# Designing a nanobody against a Streptomyces secreted serine-rich protein

The target, a secreted serine-rich protein from Streptomyces: MLRKAYVLGTAALVAALLTGCTSGSSGDRTDHANPAGADTTAPAAQPGKYRTLPEACGAVPRGTLEALLPGLAQITDPNQRERAYAGRATLTYDTDRRTGCRWKVESAHATDHLHVDFERVVSYDNTVSDDSQAESVFAAKQAAANLPEPTSIQSSGANSGSSSSPSSSASVPTDVATADLRPRALSDLGDEAFLDDSLTTSGSTSQQRTVTVAFRTSNVIVTIEYTEQPTRVGVVPDSEEMQDRARKLADQLADSLSD

The starting nanobody, numbered sequentially along its chain: QVQLVESGGGVVQAGGSLRLSCAASGSTSNIKVMAWYRQAPGNVRRLVAAIEVYSGYPNYEDSVRGRFTISRDNAENTVSLQMNSLKPEDTAIYYCNVITSLFFDEGDIRSWGQGTQVTVSS

Modelled complex:
């Protein structure tokens, strides 16, 4: 019986005020004619949904860690295994604004790294909401991830000077050849998201793949960096497998934050 | 792996201004954040301000908000802290530090410089 009072109170509050807002806010003329009202609406810039950050090393379930870092299950020394599952909190300038965790696992086949980073964005401009500031920060990070496309595709233009005929989709195989090596937006992950996948040479001839998944939910930006470096020369880490693992983790973190 | 050199400290009267500078050298290509910290005698080192390399997004400790401005020079890997309206409680050793993207054991260990002394006389 007492719980019904909570529900009724909250429902009544939400419905009434916002509907009036739609007609009033479209009254731009009133805003122009009434600068005093604009002054009193200076606090209109709203704080973001999130006031704190999760503890990052506890944010990833053990089963998910094992899926991304398969070498974890192969560690035989109990103390070494416990430390490997626990991860290491990243150094931060402020745990209320930035937290993160790193895991590193060496196996016979590869060294794998996982870094999860949470950033809570706050605006220092009374006219800009925390969410709007976070959108700007995320856009800059996404732009930085959009490196110039290193497409050797242009070299195939020897028979086509303009290459302005993309309609021949046969030249864009559904095969993995060009699949998902480039930065791209992701749908259905937070409010906005992207994925980056890069392959670099590490050491003399080792191939290192790094998959980055980043998303924003309100004023929190989450970044996942997932790196694999094989021990054997000439082995290339699988793009699709690493991307699937990183995206699964991203989905879990987004669900956890939406609570 | 990253070397940091702070400069610009000194003695100043309350209400005065100073500009600190920090130059980063060495393995700087992976720097994501540059920050200023301060440590008063007998206290822990605390954040003053930080700036994100890619976005230019700044962060400030509440007590310096509106008085201090952090800025970065992309071409020089230099971060600056403009300190205005200085108060005696701003007296401290100021340190620059960075956060990088490297994934090594202790790979995100911040490199501390020698610091620069700021003394605000009342």
């Amino acid at each position: 019986m007492l719980r019904k009072a909570y529900v009724l109170g909250t429902a009544a509050l939400v419905a009434a005020l916002l509907t009036g807002c739609t007609s009033g806010s479209s009254g731009d003329r009133t805003d122009h004619a009434n600068p005093a009202g604009a002054d009193t609406t200076a606090p209109a810039a709203q704080p973001g949904k999130y006031r704190t950050l999760p503890e990052a090393c506890g944010a990833v379930p053990r089963g998910t860690l094992e899926a991304l870092l398969p070498g974890l299950a192969q560690i035989t020394d109990p103390n070494q295994r416990e430390r490997a599952y626990a991860g290491r909190a990243t150094l931060t300038y402020d745990t209320d604004r930035r937290t993160g965790c790193r895991w590193k696992v060496e196996s016979a086949h590869a060294t794998d790294h996982l870094h999860v980073d949470f950033e809570r964005v706050v605006s220092y401009d009374n006219t800009v909401s925390d969410d709007s500031q976070a959108e700007s920060v995320f856009a800059a990070k996404q732009a930085a991830a959009n490196l110039p496309e290193p497409t050797s595709i242009q070299s195939s233009g020897a028979n086509s000077g303009s290459s302005s005929s993309p309609s021949s989709s046969a030249s864009v195989p559904t095969d993995v050849a060009t699949a998902d090596l480039r930065p791209r937006a992701l749908s259905d992950l937070g409010d906005e998201a992207f994925l980056d996948d890069s392959l670099t040479t590490s050491g003399s001839t080792s191939q290192q793949r790094t998959v980055t998944v980043a998303f924003r939910t309100s004023n929190v930006i989450v970044t996942i960096e997932y790196t694999e470096q094989p021990t054997r020369v000439g082995v290339v880490p699988d793009s699709e497998e690493m991307q699937d693992r990183a995206r699964k983790l991203a989905d879990q973190l987004a669900d956890s934050l939406s609570d | 792996q990253v070397q940091l050199v702070e400069s610009g400290g000194g003695v100043v009267q309350a209400g005065g201004s100073l500009r600190l500078s920090c130059a980063a050298s060495g393995s700087t290509s992976n720097i994501k954040v540059m920050a200023w910290y301060r440590q008063a005698p007998g206290n822990v080192r605390r954040l003053v301000a930080a700036i994100e390399v890619y976005s230019g997004y700044p962060n400030y400790e509440d007590s310096v908000r509106g008085r201090f401005t952090i800025s970065r020079d992309n071409a020089e890997n230099t971060v600056s802290l403009q300190m205005n309206s200085l108060k005696p409680e701003d007296t401290a050793i100021y340190y620059c530090n960075v956060i990088t993207s490297l994934f090594f054991d202790e790979g995100d260990i911040r490199s501390w410089g020698q610091g620069t002394q700021v003394t605000v006389s009342s």

All structures and binding effects described here are computed predictions, and none has been measured.

## The loops facing target Tyr93, Lys141 and Arg88

Problem: Round 1 changes binder valine 33 to isoleucine and aspartate 105 to glutamate. Val33, in CDR1, rests against target Tyr93, while Asp105, in CDR3, has no lasting contact. What do slightly longer side chains do?

Solution: Computed binding goes up, and this design becomes the current lead. Ile33 still meets Tyr93, and Glu105 only grazes target Arg88, so the contacts offer little explanation.

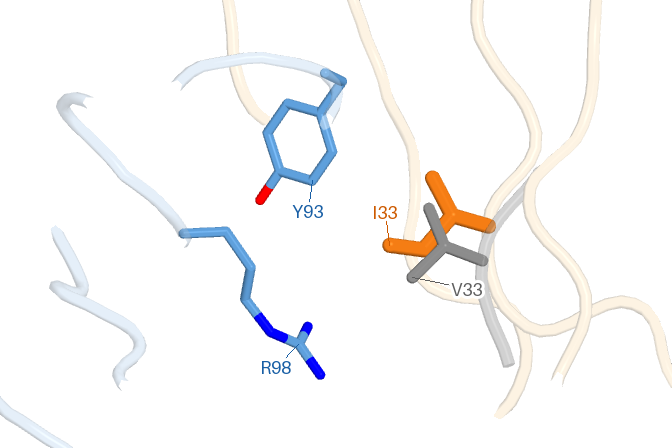
Valine 33 to isoleucine beside target Tyr93 and Arg98, with the old side chain gray, the new one orange and target residues blue. The close-ups each come from a single predicted structure, whose polar contacts are dashed; the text counts only contacts that most of the models share.

Problem: Round 2 changes tyrosine 54 to glutamate in CDR2 and glycine 107 to aspartate in CDR3. Tyr54 brushes target Ala140, and Gly107 skims target Arg88 and Arg102. How does added negative charge fare?

Solution: The design ranks higher, and both substitutions enter the current lead. Glu54 forms a salt bridge with target Lys141, and Asp107 with Arg88. Trading marginal contacts for charge pairs probably helps, though their shares cannot be separated.

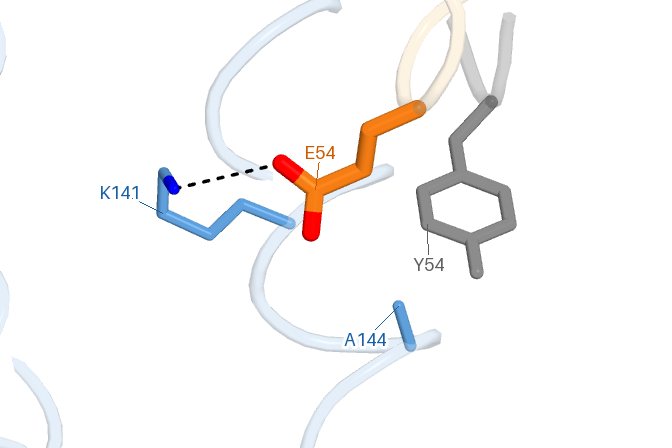
Tyrosine 54 to glutamate, with target Lys141 and Ala144.

Problem: Round 3 returns isoleucine 33 to valine and changes aspartate 107 to valine. Ile33 touches target Tyr93, and Asp107 pairs with target Arg88. Does the ranking move?

Solution: The pair is predicted to be tolerated, leaving the current lead in place. Val33 keeps the ring contact, while Val107 only brushes Arg88 and target Arg102. The lost salt bridge seems dispensable, which hints that Glu54 matters more in round 2.

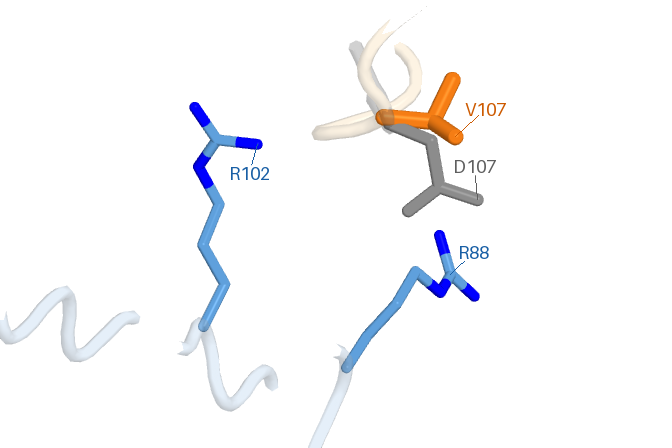
Aspartate 107 to valine, with target Arg88 and Arg102.

## Around the target's Val137 helix and Arg98

Problem: Round 4 changes isoleucine 33 to serine and serine 55 to lysine. Ile33 lies against target Tyr93, and Ser55, in CDR2, lightly contacts target Val137 and Ala140. What follows?

Solution: Computed binding goes down, so neither substitution is kept. Ser33 still reaches Tyr93 but offers less nonpolar surface. Lys55 contacts Val137 and forms a salt bridge with target Glu119, yet also approaches target Arg98. Weaker packing or charge repulsion could be responsible.

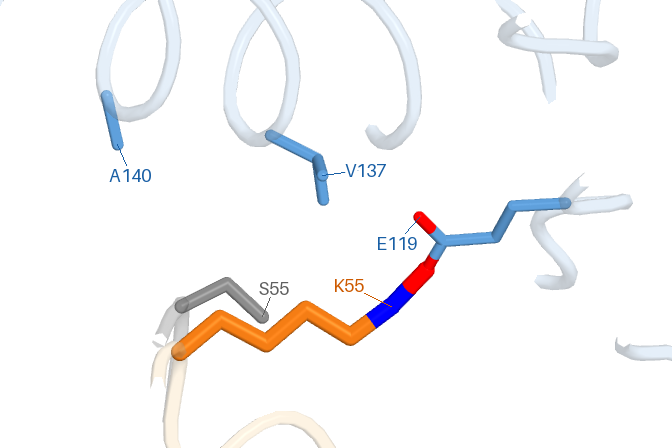
Serine 55 to lysine, with target Glu119, Val137 and Ala140.

Problem: Round 5 changes tyrosine 57 to leucine in CDR2 and arginine 110 to alanine in CDR3. Tyr57 contacts target Val121, Tyr124, Gln133 and Val137 and hydrogen-bonds to the Val122 backbone. Arg110 bonds to the target's Thr92 backbone. How do smaller side chains compare?

Solution: The design ranks about level, and the current lead stays. Leu57 retains only Gln133 and Val137, and Ala110 grazes target Leu91. Neither hydrogen bond appears essential, although new contacts, including binder Ser55 against Val137, may compensate.

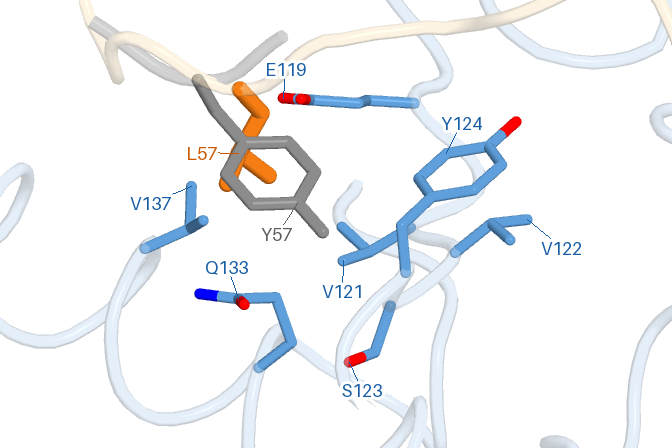
Tyrosine 57 to leucine, with target residues including Val121, Val122, Gln133 and Val137.

Problem: Round 6 again changes tyrosine 57 to leucine, now with isoleucine 109 to tyrosine in CDR3. Tyr57 spans target Val121 to Val137 as before, and Ile109 skims target Leu91. What is the result?

Solution: Computed binding is essentially unchanged, and neither substitution is adopted. Leu57 again meets target Gln133 and Val137, while Tyr109 remains peripheral. Together with round 5, this suggests that position 57 can do without a ring.

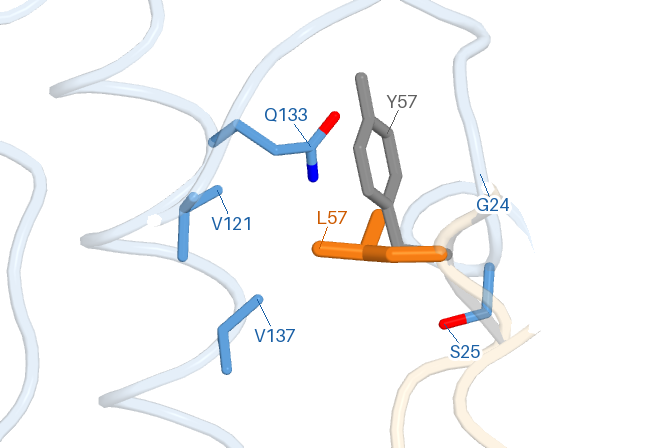
Tyrosine 57 to leucine near target Val121, Gln133 and Val137, with the old binder overlaid on the new pose.

Problem: Round 7 changes glutamate 52 to tyrosine in CDR2 and glutamate 105 to tryptophan. Glu52 hydrogen-bonds to target Tyr93 and forms a salt bridge with target Arg98, despite lying near target Glu119. Glu105 has no lasting contact. How do aromatics perform?

Solution: The modelled interface deteriorates, and the current lead stands. Tyr52 hydrogen-bonds to Tyr93 and Arg98 and touches Glu119, while Trp105 reaches target His113, Gln208 and Thr227. Losing the Arg98 charge pair may outweigh the added contact.

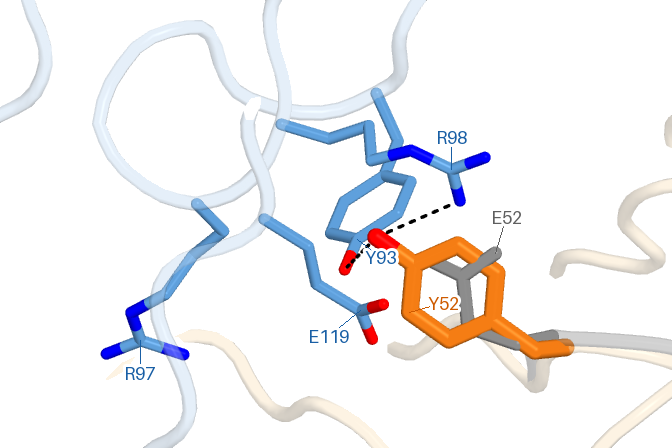
Glutamate 52 to tyrosine, with target Tyr93, Arg97, Arg98 and Glu119.

## The target loop from Leu91 to Tyr93

Problem: Round 8 changes asparagine 59 to glutamate in CDR2 and isoleucine 99 to leucine in CDR3. Asn59 hydrogen-bonds to target Tyr93 and Arg97, and Ile99 sits against target Leu91 and Thr92. What does the calculation make of these?

Solution: The pair is strongly disfavored by the calculation and is dropped. The binder shifts, and its Glu52 loses the hydrogen bond to Tyr93. Glu59 pairs with Arg97 but nears target Glu119, while Leu99 keeps the same neighbors. Repulsion or altered branching could be disturbing the fit.

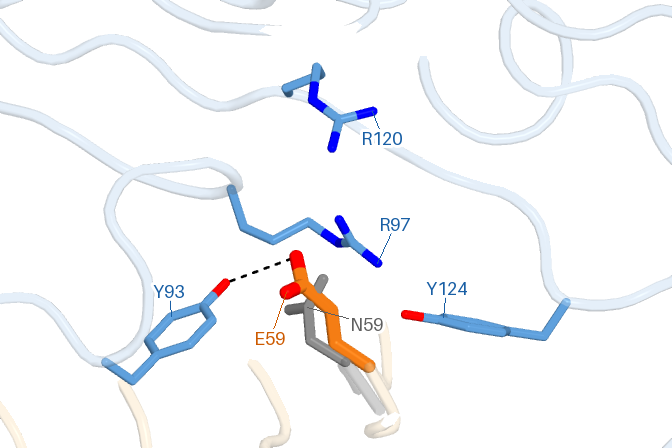
Asparagine 59 to glutamate, with target Tyr93, Arg97, Arg120 and Tyr124.

Problem: Round 9 changes isoleucine 33 to leucine and isoleucine 99 to proline. Ile33 contacts target Tyr93, and Ile99 contacts target Leu91 and Thr92. What happens?

Solution: Computed binding goes down sharply, so the current lead is retained. Leu33 still meets Tyr93, but Pro99 makes no lasting contact, the pose moves, and binder Asp107 loses its salt bridge to target Arg88. Proline's constrained backbone may misdirect CDR3, though Leu33 could contribute.

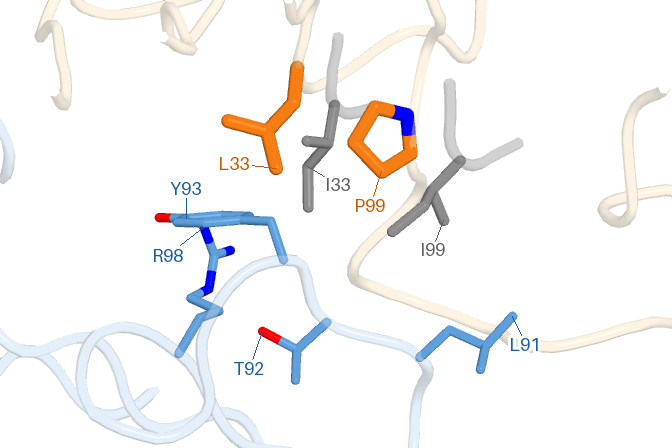
Isoleucine 99 to proline and isoleucine 33 to leucine, with target Leu91, Thr92, Tyr93 and Arg98.

Problem: Round 10 changes alanine 50 to tryptophan and proline 58 to isoleucine, both in CDR2. Ala50 touches target Tyr93, and Pro58 grazes target Tyr124. What does extra bulk do?

Solution: The design ranks far lower and is set aside. Trp50 contacts Tyr93, but the binder shifts, losing Ile33's contact and Glu52's hydrogen bond with that residue. Ile58 stays marginal. Tryptophan probably crowds the space around Tyr93, and removing proline may also loosen CDR2.

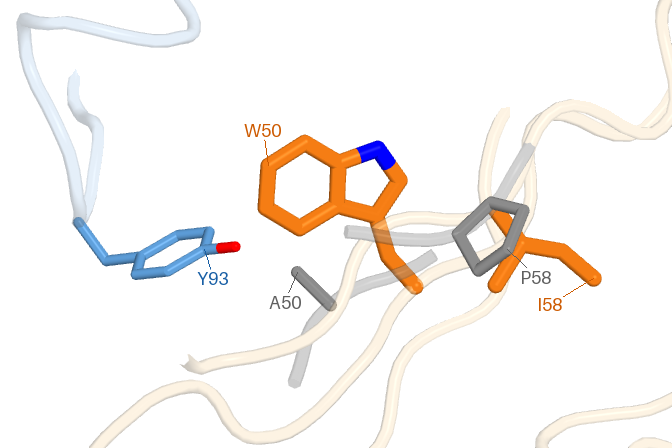
Alanine 50 to tryptophan and proline 58 to isoleucine, with target Tyr93.

Problem: Round 11 changes aspartate 108 to leucine and arginine 110 to glycine in CDR3. Asp108 touches target Leu91, hydrogen-bonds to its backbone and forms a salt bridge with target Arg102. Arg110 bonds to the target's Thr92 backbone. How does this compare?

Solution: The modelled interface deteriorates, and both substitutions are discarded. Leu108 keeps only nonpolar contact with Leu91, and Gly110 loses touch with the target. Since Ala110 is tolerated in round 5, losing Asp108 is the likelier cause, although glycine's flexibility may matter.

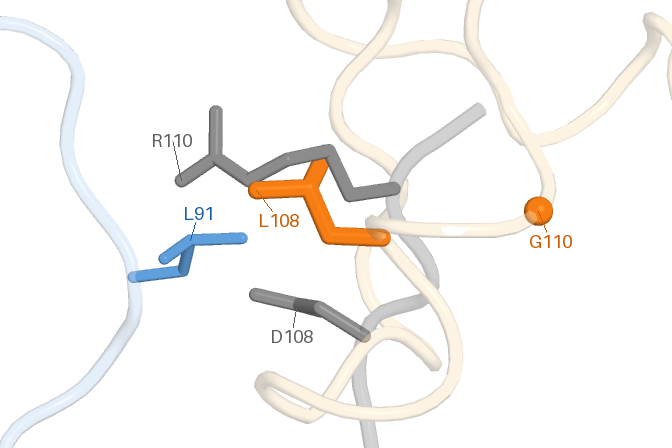
Aspartate 108 to leucine and arginine 110 to glycine beside target Leu91, with the old binder overlaid on the new pose.

## The target's helix face and Arg102 strand

Problem: Round 12 changes tyrosine 57 to histidine and glutamate 106 to methionine in CDR3. Tyr57 contacts target Val121, Tyr124, Gln133, Val137 and the Val122 backbone, while Glu106 only brushes target Arg102. Where does this design rank?

Solution: It ranks higher and becomes the current lead. His57 preserves tyrosine's contacts except Tyr124. Met106 lies across target Arg88, Arg102, Trp103 and Lys104, and its backbone hydrogen-bonds to Arg102. Methionine suits the long nonpolar stems of arginine and lysine, a plausible source of the gain, though neither substitution is tested alone.

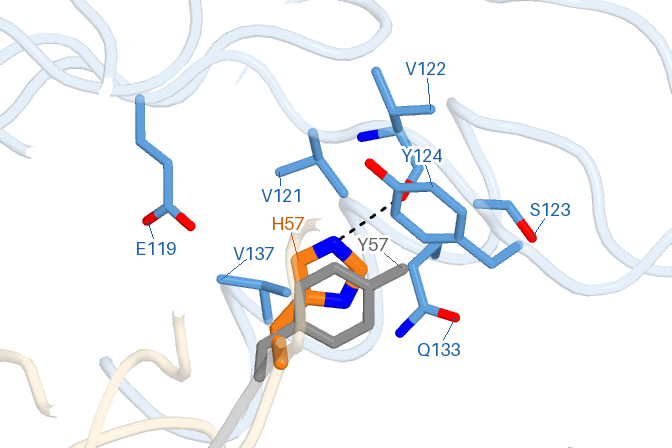
Tyrosine 57 to histidine, with target residues including Val121, Val122, Gln133 and Val137.

Problem: Round 13 changes serine 55 to threonine and arginine 110 to serine. Ser55 now rests against target Val137, and Arg110 bonds to the target's Thr92 backbone. Is there an effect?

Solution: The pair is predicted to be tolerated, and the current lead is unchanged. Thr55 additionally reaches target Ala140, while Ser110 only skims target Leu91. Arginine again looks optional at position 110.

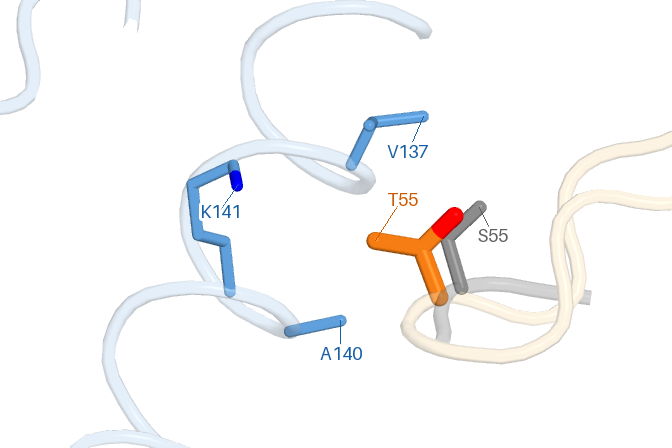
Serine 55 to threonine, with target Val137, Ala140 and Lys141.

Problem: Round 14 changes asparagine 59 to proline and aspartate 108 to asparagine. Asn59 hydrogen-bonds to target Tyr93 and Arg97, and Asp108 engages target Arg102 and the Leu91 backbone. What is predicted?

Solution: Computed binding goes down steeply, and neither substitution is carried forward. Pro59 touches Tyr93 but makes no hydrogen bonds. Asn108 keeps the backbone bond without the salt bridge, and binder Glu54 separates from target Lys141. These polar losses probably add up, consistent with rounds 8 and 11.

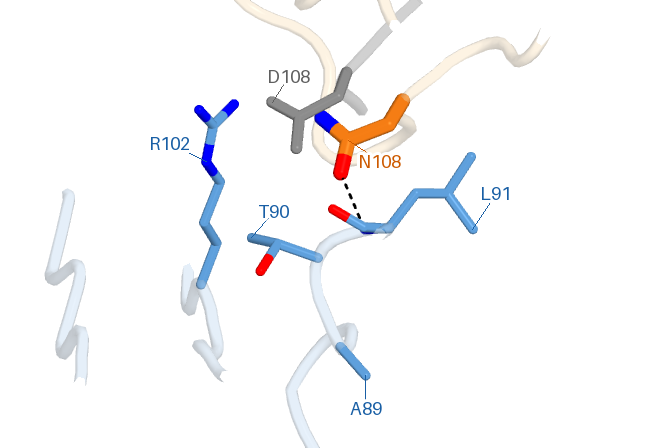
Aspartate 108 to asparagine, with target Thr90, Leu91 and Arg102.

Problem: Round 15 changes serine 55 to valine and isoleucine 99 to aspartate. Ser55 contacts target Val137, and Ile99 contacts target Leu91 and Thr92. How does exchanging polar and nonpolar character fare?

Solution: The pair is predicted to be highly damaging and is not kept. Val55 meets Val137 and target Ala140, much as the tolerated threonine does, whereas Asp99 hardly reaches Leu91. Replacing nonpolar packing with a charge at position 99 is the likelier cause.

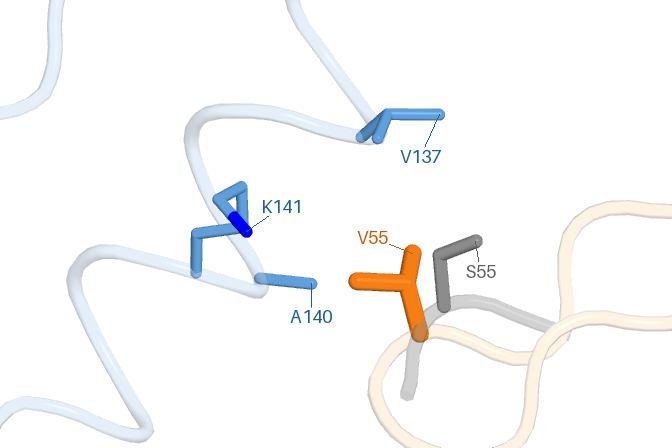
Serine 55 to valine, with target Val137, Ala140 and Lys141.

## What this target wants from a binder

The best design comes from round 12 and ranks far above the start, with a confidently predicted interface. It carries the substitutions Ile33, Glu54, His57, Glu105, Met106 and Asp107.

Its sequence: QVQLVESGGGVVQAGGSLRLSCAASGSTSNIKIMAWYRQAPGNVRRLVAAIEVESGHPNYEDSVRGRFTISRDNAENTVSLQMNSLKPEDTAIYYCNVITSLFFEMDDIRSWGQGTQVTVSS

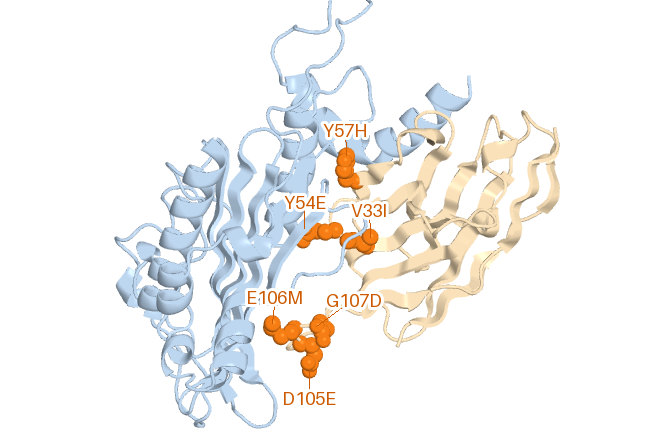
The final complex, with the target pale blue, the binder pale orange and side chains that differ from the start as orange spheres.

The predictions favor a close fit around the target's Leu91 to Tyr93 loop: isoleucine or valine at binder position 33, a small Ala50, hydrogen-bonding Asn59 and nonpolar Ile99. Every design that replaces Ile99 or Asn59 ranks far lower, though each carries another substitution too.

They also favor binder acids facing target bases: Glu52 with Arg98, Glu54 with Lys141, and Asp108 with Arg102. Met106 along the target's Arg102 strand and His57 against its Val121 and Val137 belong to the highest-ranking combination. Binder positions 107, 109 and 110 appear more forgiving, and position 55 accepts serine or threonine.

The calculations argue against bulky aromatics at binder positions 50 and 52, lysine at 55, proline or an acid at 59 or 99, and removing the charge at 108. Because all substitutions come in pairs, these individual preferences remain inferences.